Substitutions in a minibinder against a Bacteroidota thioredoxin family protein

The starting design is a 65-residue minibinder with three helices, modelled against a thioredoxin family protein from Bacteroidota. No experimental measurements underlie the structures or binding outcomes below; all are predictions.

Target sequence: MKIAKGYKNDKMEFKPLENTSQLEKIGEATGTNIIFKHNTTCPISKSVKQKLEQEGDLLPPNTPVFILDLLSHRDISNEVAERFDVPHQSPQLLLIKDGKSIYDEALYDISAKGVADALETSR

Starting binder sequence: NIFDYEDDEQLIIVKNADKGELKALMQLLEDQFRENLRKPGKMSRRELEYKFKRFKKFIEEALNQ

Predicted starting complex, target first:
Amino acid sequence: MKIAKGYKNDKMEFKPLENTSQLEKIGEATGTNIIFKHNTTCPISKSVKQKLEQEGDLLPPNTPVFILDLLSHRDISNEVAERFDVPHQSPQLLLIKDGKSIYDEALYDISAKGVADALETSR
Amino acid sequence: NIFDYEDDEQLIIVKNADKGELKALMQLLEDQFRENLRKPGKMSRRELEYKFKRFKKFIEEALNQ
């Protein structure tokens, strides 16, 4: 089992979420994973992505960050909403712990601090 | 600056945005319009007003669908 490289990089790295197999692994994992739904054409979503990149050192070091390209993978986006019981929004961030969404946020309210606070509360 | 987008880019942005993004874009468009009016830039006031009205119309039409 590999630890995602992006959590320790000076430059934050997103892992592409491109197939159902990856989503099944996220749902079965012990530990935490982040899913970030991104609209590559929308300046709102681009701004939020840049904010997460700038705040990368506030993110938990052992939590991979998956990026879901909403324009290319609408079917996976639908499955995220169904599997984790979180109605779709764009952009949207979900924090998955032990296969369940324990935190979600959308649009300009998305922040690395919000994720960190949610993890602390979940202990 | 969203006023740097060309007309074809504005259409692509609006076509691919969901309702939450469209509402946020409307607010961003209005905020940045006011900022560009206060701050001198390359774009004339006439051109800025044209782009504002066109982008706003695209967003409004998409929200009504």
């Amino acid at each position: 089992m590999k630890i995602a490289k992006g959590y320790k990089n000076d430059k934050m790295e997103f892992k592409p979420l491109e197939n159902t197999s990856q989503l099944e692994k996220i749902g079965e994992a012990t530990g935490t994973n982040i899913i970030f739904k991104h609209n590559t054409t929308c300046p709102i979503s681009k701004s939020v992505k840049q904010k997460l990149e700038q705040e990368g050192d506030l993110l938990p070091p052992n939590t991979p960050v998956f990026i879901l390209d909403l324009l290319s993978h609408r079917d996976i986006s639908n499955e995220v909403a169904e599997r984790f019981d979180v109605p779709h929004q764009s952009p949207q961030l979900l924090l998955i712990k032990d296969g369940k969404s324990i935190y979600d946020e959308a649009l300009y309210d998305i922040s690395a601090k919000g994720v960190a606070d949610a993890l602390e509360t979940s202990r | 600056n969203i006023f740097d987008y060309e007309d074809d880019e504005q259409l692509i942005i609006v076509k691919n945005a969901d309702k939450g993004e469209l509402k946020a874009l409307m607010q961003l468009l209005e905020d940045q319009f006011r900022e560009n009016l206060r701050k001198p830039g390359k774009m004339s006031r006439r051109e800025l007003e044209y782009k504002f009205k066109r982008f706003k119309k695209f967003i409004e039409e998409a929200l009504n669908q």

The binder sits against the target through its first two helices and a nearby loop. Its Tyr5 and Ile13 rest on target Pro43, Ala24 and Leu28 lie against Ile44, and Leu25 spans Cys42, Pro43 and Ile44. Binder Ile12 meets target Thr41, while Asn16 makes a backbone hydrogen bond to Asn39 and touches Leu71. Binder Glu21 hydrogen-bonds to target Asn39 and Ser90 and also lies against Cys42 and Pro91. Each mutant is made from the running best, initially this design, and compared with it.

1. Y50S is predicted to bind more tightly. Binder position 50 lies in helix 3, where neither the aromatic tyrosine nor the small, polar serine keeps a steady contact with the target, so the contacts do not explain the gain. Ser50 is carried forward in the new running best.

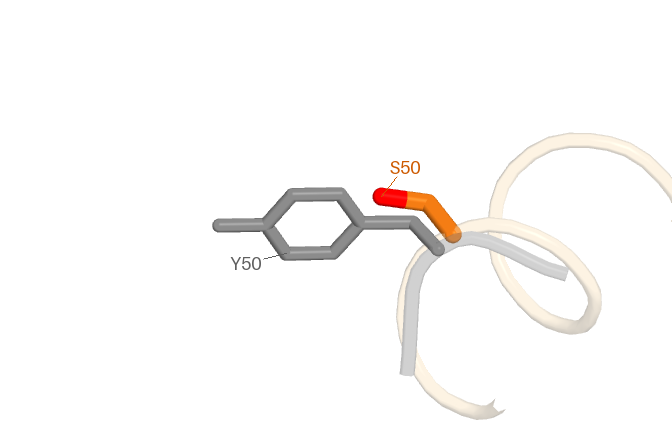
Close-up of Y50S, with no target residue near enough to draw; close-ups show old side chains in gray, new ones in orange and target residues in blue. In every panel, a dashed line is a polar contact in that particular model; a bond that most other predictions lack is treated as absent in the text.

2. The Y5L, N16A, L28Q mutant underperforms badly in silico and has no reliable pose. It removes the binder's aromatic ring from target Pro43, shortens the residue beside Asn39 and Leu71, and puts a polar amide where leucine met Ile44. Poorer nonpolar packing is a plausible cause, but the substitutions cannot be judged separately.

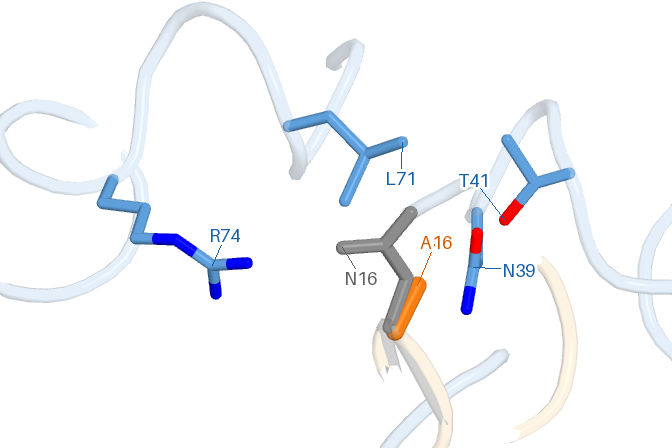
N16A overlaid on the earlier design's pose, with target Asn39, Thr41, Leu71 and Arg74.

3. With I13H, A24M and L25W, predicted binding is much weaker, and no dependable placement emerges. The original binder residues cover target Pro43 and Ile44 with aliphatic side chains. Histidine adds polarity, while methionine and tryptophan add considerable bulk, so together they may overfill a closely fitted surface.

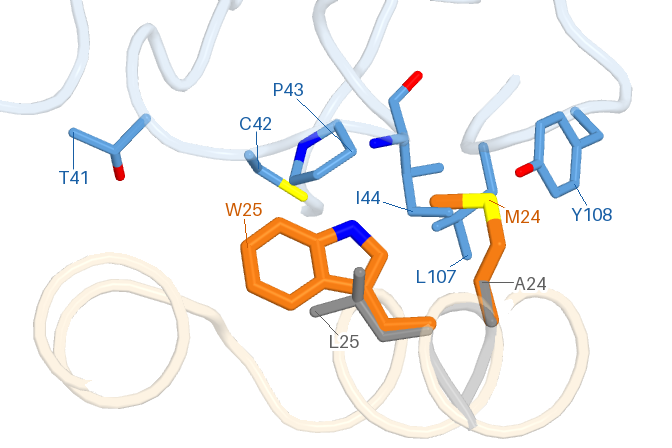
L25W and A24M overlaid on the earlier design's pose, with target Thr41, Cys42, Pro43, Ile44, Leu107 and Tyr108.

4. For E21D, the predicted effect is strongly negative. Binder Glu21, in helix 2, hydrogen-bonds to target Asn39 and Ser90, whereas the mutant cannot be positioned with confidence. Aspartate keeps the negative charge but is one methylene shorter, which suggests that the carboxylate needs glutamate's full reach to meet these partners.

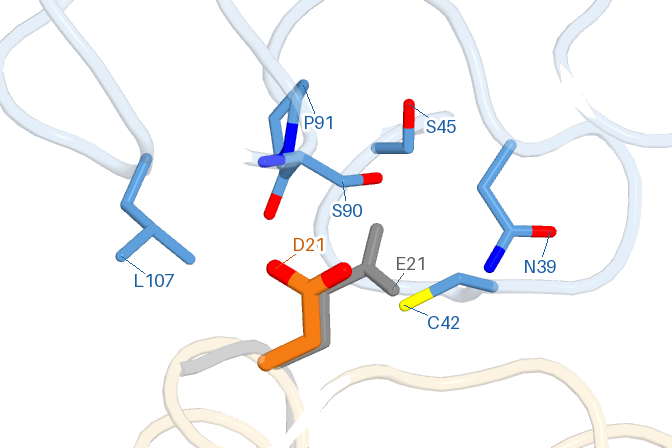
E21D overlaid on the earlier design's pose, with target Asn39, Cys42, Ser45, Ser90, Pro91 and Leu107.

5. N16M, A17M and D18Q together greatly reduce predicted binding. At the end of helix 1 and in the following loop, binder Asn16 bonds to target Asn39, Ala17 grazes the same residue, and Asp18 brushes His88, Gln89 and Ser90. The mutant adopts another pose, in which none of the replacements holds a contact. Longer side chains may fit this turn poorly, or the lost charge may matter.

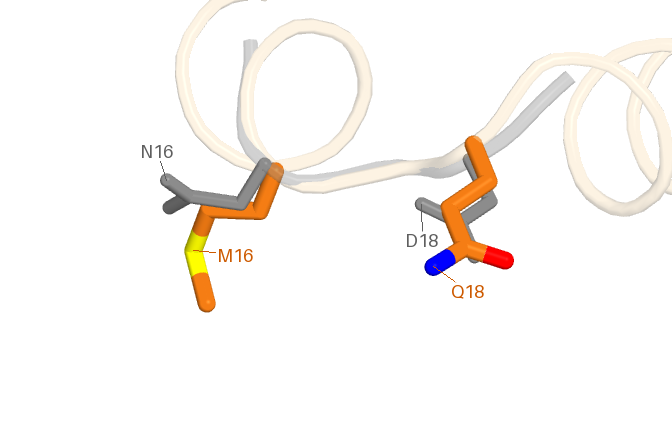
N16M and D18Q, with the earlier binder superposed on the mutant and no target residue near enough to draw.

6. E21V is predicted to bind far more weakly. The binder sits differently, and Val21 keeps none of glutamate's contacts with target Asn39, Cys42, Ser90 and Pro91. A short, branched hydrocarbon cannot accept hydrogen bonds, which probably makes it a poor match for this polar site.

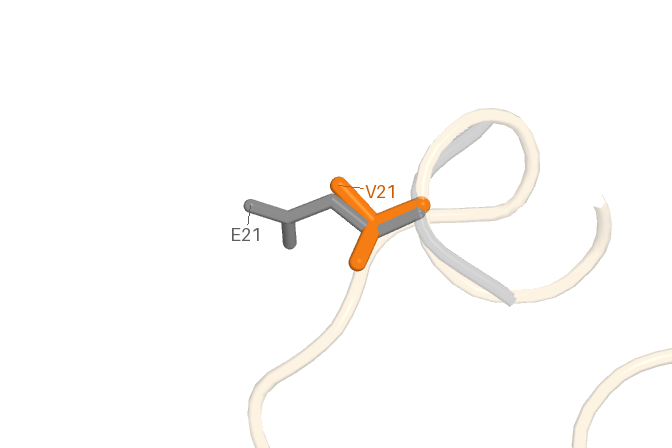
E21V, with the earlier binder superposed on the mutant and no target residue within drawing range.

7. The Q10M, I12V, K57R mutant outperforms the running best in silico. Binder positions 10, in helix 1, and 57, in helix 3, have no persistent target contact before or after, and the smaller Val12 only skims target Thr41, where isoleucine packed. Binder Ile2 also loses its packing on Pro43, and Leu28 loosens against Ile44. These contacts do not account for the gain, and this comparison credits no single substitution. All three pass into the new running best.

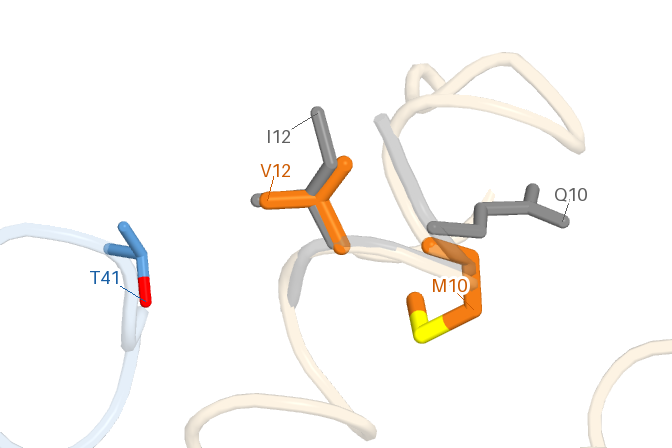
Close-up of I12V and Q10M, with target Thr41.

8. Predicted binding is much weaker with I13W. Binder Ile13 lies against target Pro43 from helix 1, but the tryptophan mutant yields no trustworthy pose. Both side chains are hydrophobic, so the likely problem is shape: the broad, rigid indole may not fit the space that isoleucine fills.

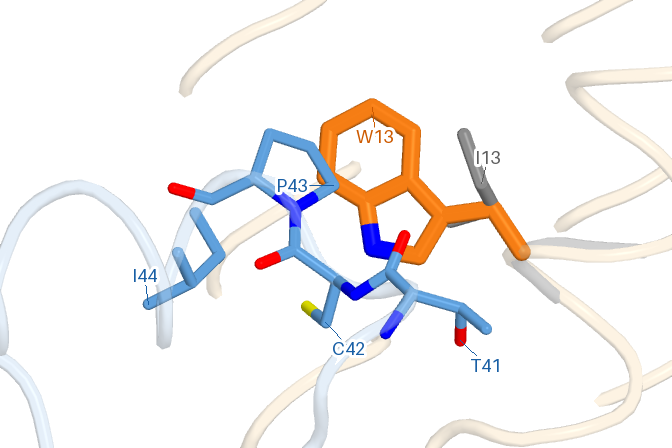
I13W overlaid on the earlier design's pose, with target Thr41, Cys42, Pro43 and Ile44.

9. E21Q underperforms by a wide margin in silico. The pose changes, and binder Gln21 does not retain the hydrogen bonds to target Asn39 and Ser90 or any other lasting contact. Glutamine matches glutamate in length but replaces the charged carboxylate with a neutral amide. Taken with E21D, this suggests that the site needs both reach and negative charge.

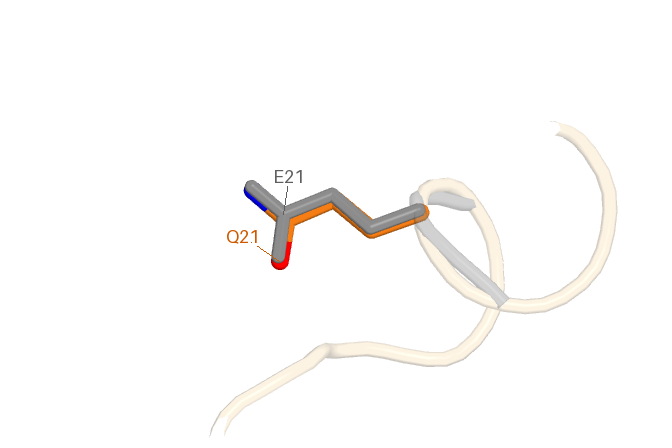
E21Q, with the earlier binder superposed on the mutant and no target residue near enough to draw.

10. The predicted effect of N16D, E21Q and L28Y is strongly negative, and the binder's placement becomes uncertain. The mutant adds a charge beside target Asn39 and Leu71, removes the carboxylate that bonded to Asn39 and Ser90, and introduces a ring where leucine lightly touched Ile44. E21Q alone produces a large predicted loss, so little can be inferred about the other two.

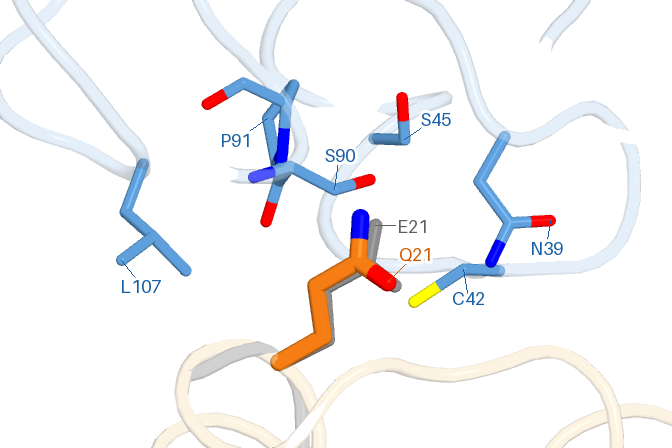
E21Q overlaid on the earlier design's pose, with target Asn39, Cys42, Ser45, Ser90, Pro91 and Leu107.

11. M10Q, which restores the starting residue, reduces predicted binding. Neither side chain at binder position 10 engages the target steadily. Elsewhere, binder Val12 gains packing on target Thr41, while Asp18 loses its packing on Ser90. This isolated reversal indicates that Met10 contributes to the gain in mutant 7, perhaps by stabilizing or positioning helix 1, although no direct contact explains it. Met10 stays.

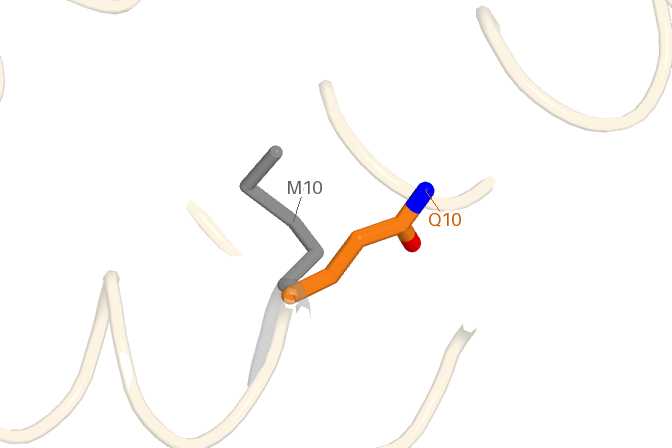
Close-up of M10Q, with no target residue within drawing range.

12. With V12L, A17L and A24S, the binder is predicted to bind much more weakly and finds no convincing pose. Binder Val12 and Ala17 only just reach target Thr41 and Asn39, respectively, and Ala24 sits against Ile44. The leucines may crowd the interface, and serine's hydroxyl may suit the nonpolar Ile44 poorly, but their effects are not separable.

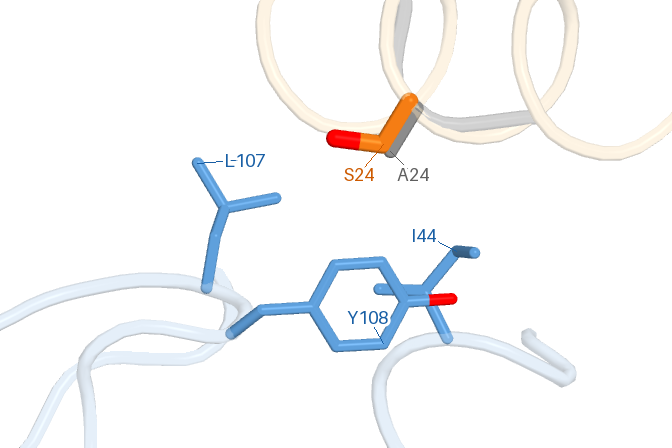
A24S overlaid on the earlier design's pose, with target Ile44, Leu107 and Tyr108.

13. Predicted binding falls sharply for E21Q, A24G and L25N. The binder takes a different position, with no stable contact from any of these helix 2 residues. Besides losing the carboxylate, it loses the methyl group against target Ile44 and the leucine across Pro43 and Ile44. Glycine and asparagine also tend to weaken helices, though E21Q could account for the result by itself.

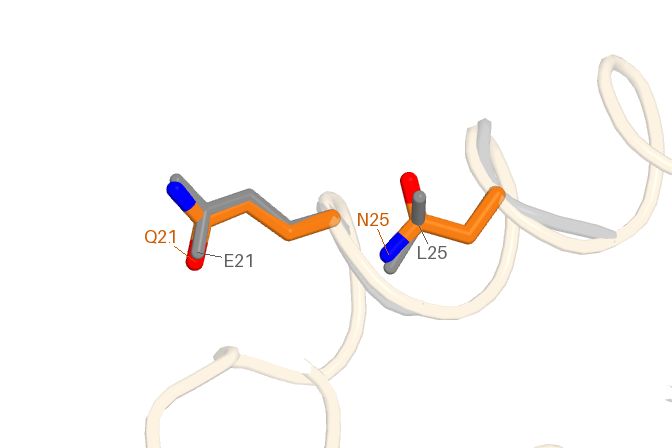
E21Q and L25N, with the earlier binder superposed on the mutant and no target residue near enough to draw.

14. E21R has a large negative predicted effect. The binder is placed differently, and Arg21 forms no lasting target contact. Arginine is longer than glutamate, positively charged and a hydrogen-bond donor, so it probably cannot replace an acceptor between target Asn39 and Ser90.

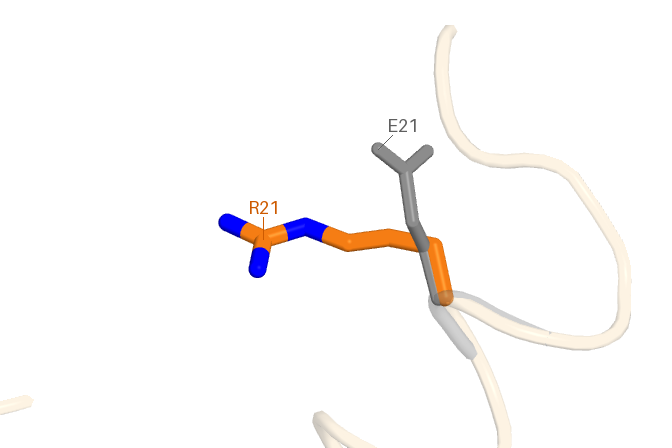
E21R, with the earlier binder superposed on the mutant and no target residue within drawing range.

15. The I13M, E21R, L25F mutant falls far behind the running best in silico. In its altered pose, binder Met13 and Phe25 do not keep the packing their predecessors made around target Pro43 and Ile44, and Arg21 is again disengaged. Since the charge reversal is so unfavorable alone, the result does not show whether the two hydrophobic replacements would be tolerated.

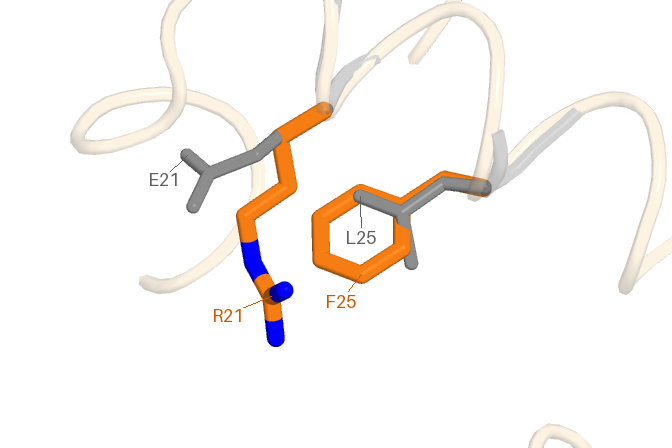
E21R and L25F, with the earlier binder superposed on the mutant and no target residue near enough to draw.

16. I2V, K19P and E49R leave predicted binding essentially unchanged. These binder positions, in the N-terminal loop, helix 2 and helix 3, have no steady target contact in either design, although binder Leu25 loses its packing on target Ile44. Proline is probably tolerated because position 19 lies at the start of its helix. The substitutions are not carried forward.

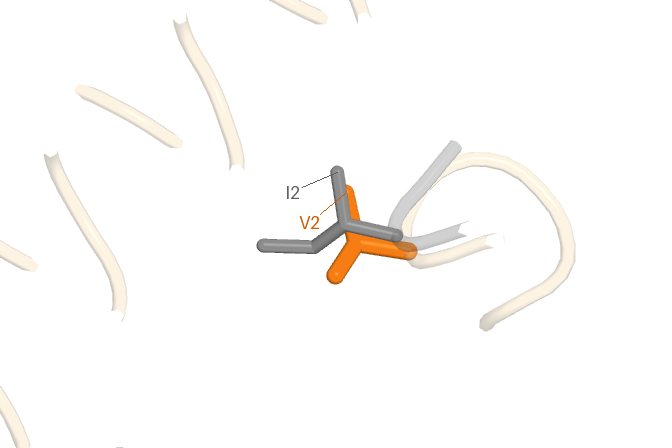
Close-up of I2V, with no target residue within drawing range.

17. For Y5M, V12I and L28N, predicted binding is far weaker, and the pose is unresolved. The binder gives up its ring against target Pro43, regains the starting isoleucine beside Thr41, and places a polar residue near Ile44. Ile12 is compatible with the starting pose, so the other two are likelier causes. Mutant 2 alters the same pair of positions with a similar result, but neither is tested alone.

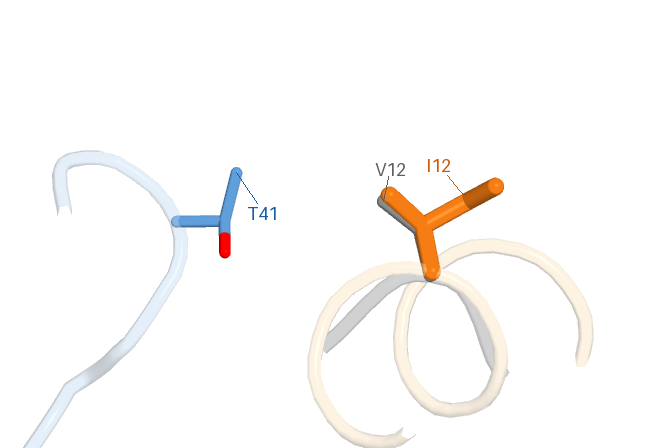
V12I overlaid on the earlier design's pose, with target Thr41.

The best design overall is mutant 7, which carries Q10M, I12V, Y50S and K57R. It is predicted to bind far more tightly than the starting design, and its interface is modelled with confidence.

Final binder sequence: NIFDYEDDEMLVIVKNADKGELKALMQLLEDQFRENLRKPGKMSRRELESKFKRFKRFIEEALNQ

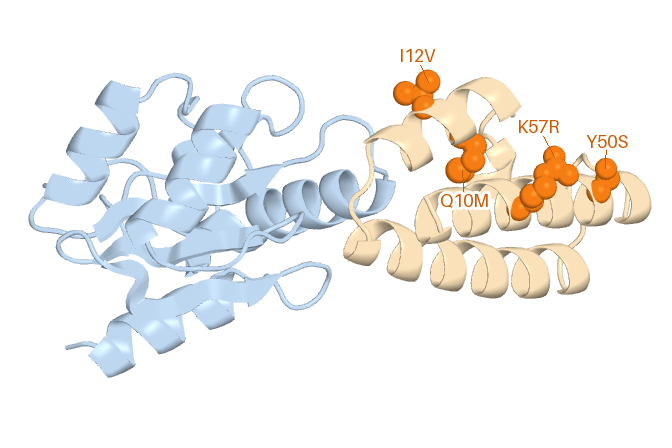
The whole final complex, with the target in pale blue, the binder in pale orange and side chains that differ from the start as orange spheres.

For this target, the predictions favor glutamate at binder position 21, hydrogen-bonded to target Asn39 and Ser90 and lying against Cys42 and Pro91. Shorter, neutral and positively charged replacements all cause large predicted losses. They also favor a close nonpolar fit over target Pro43 and Ile44, supplied by binder Tyr5, Ile13, Ala24 and Leu25, with Leu28 at the edge. Tryptophan at position 13 is best avoided, as are, on the weaker evidence of combined substitutions, added bulk or polarity elsewhere in this patch. Similar evidence supports keeping a compact binder turn, with Asn16 beside target Asn39 and Leu71, alanine at 17, and Asp18 against Ser90. The predicted gains come from preserving these residues and changing others with little or no target contact, most clearly to methionine at position 10 and serine at position 50.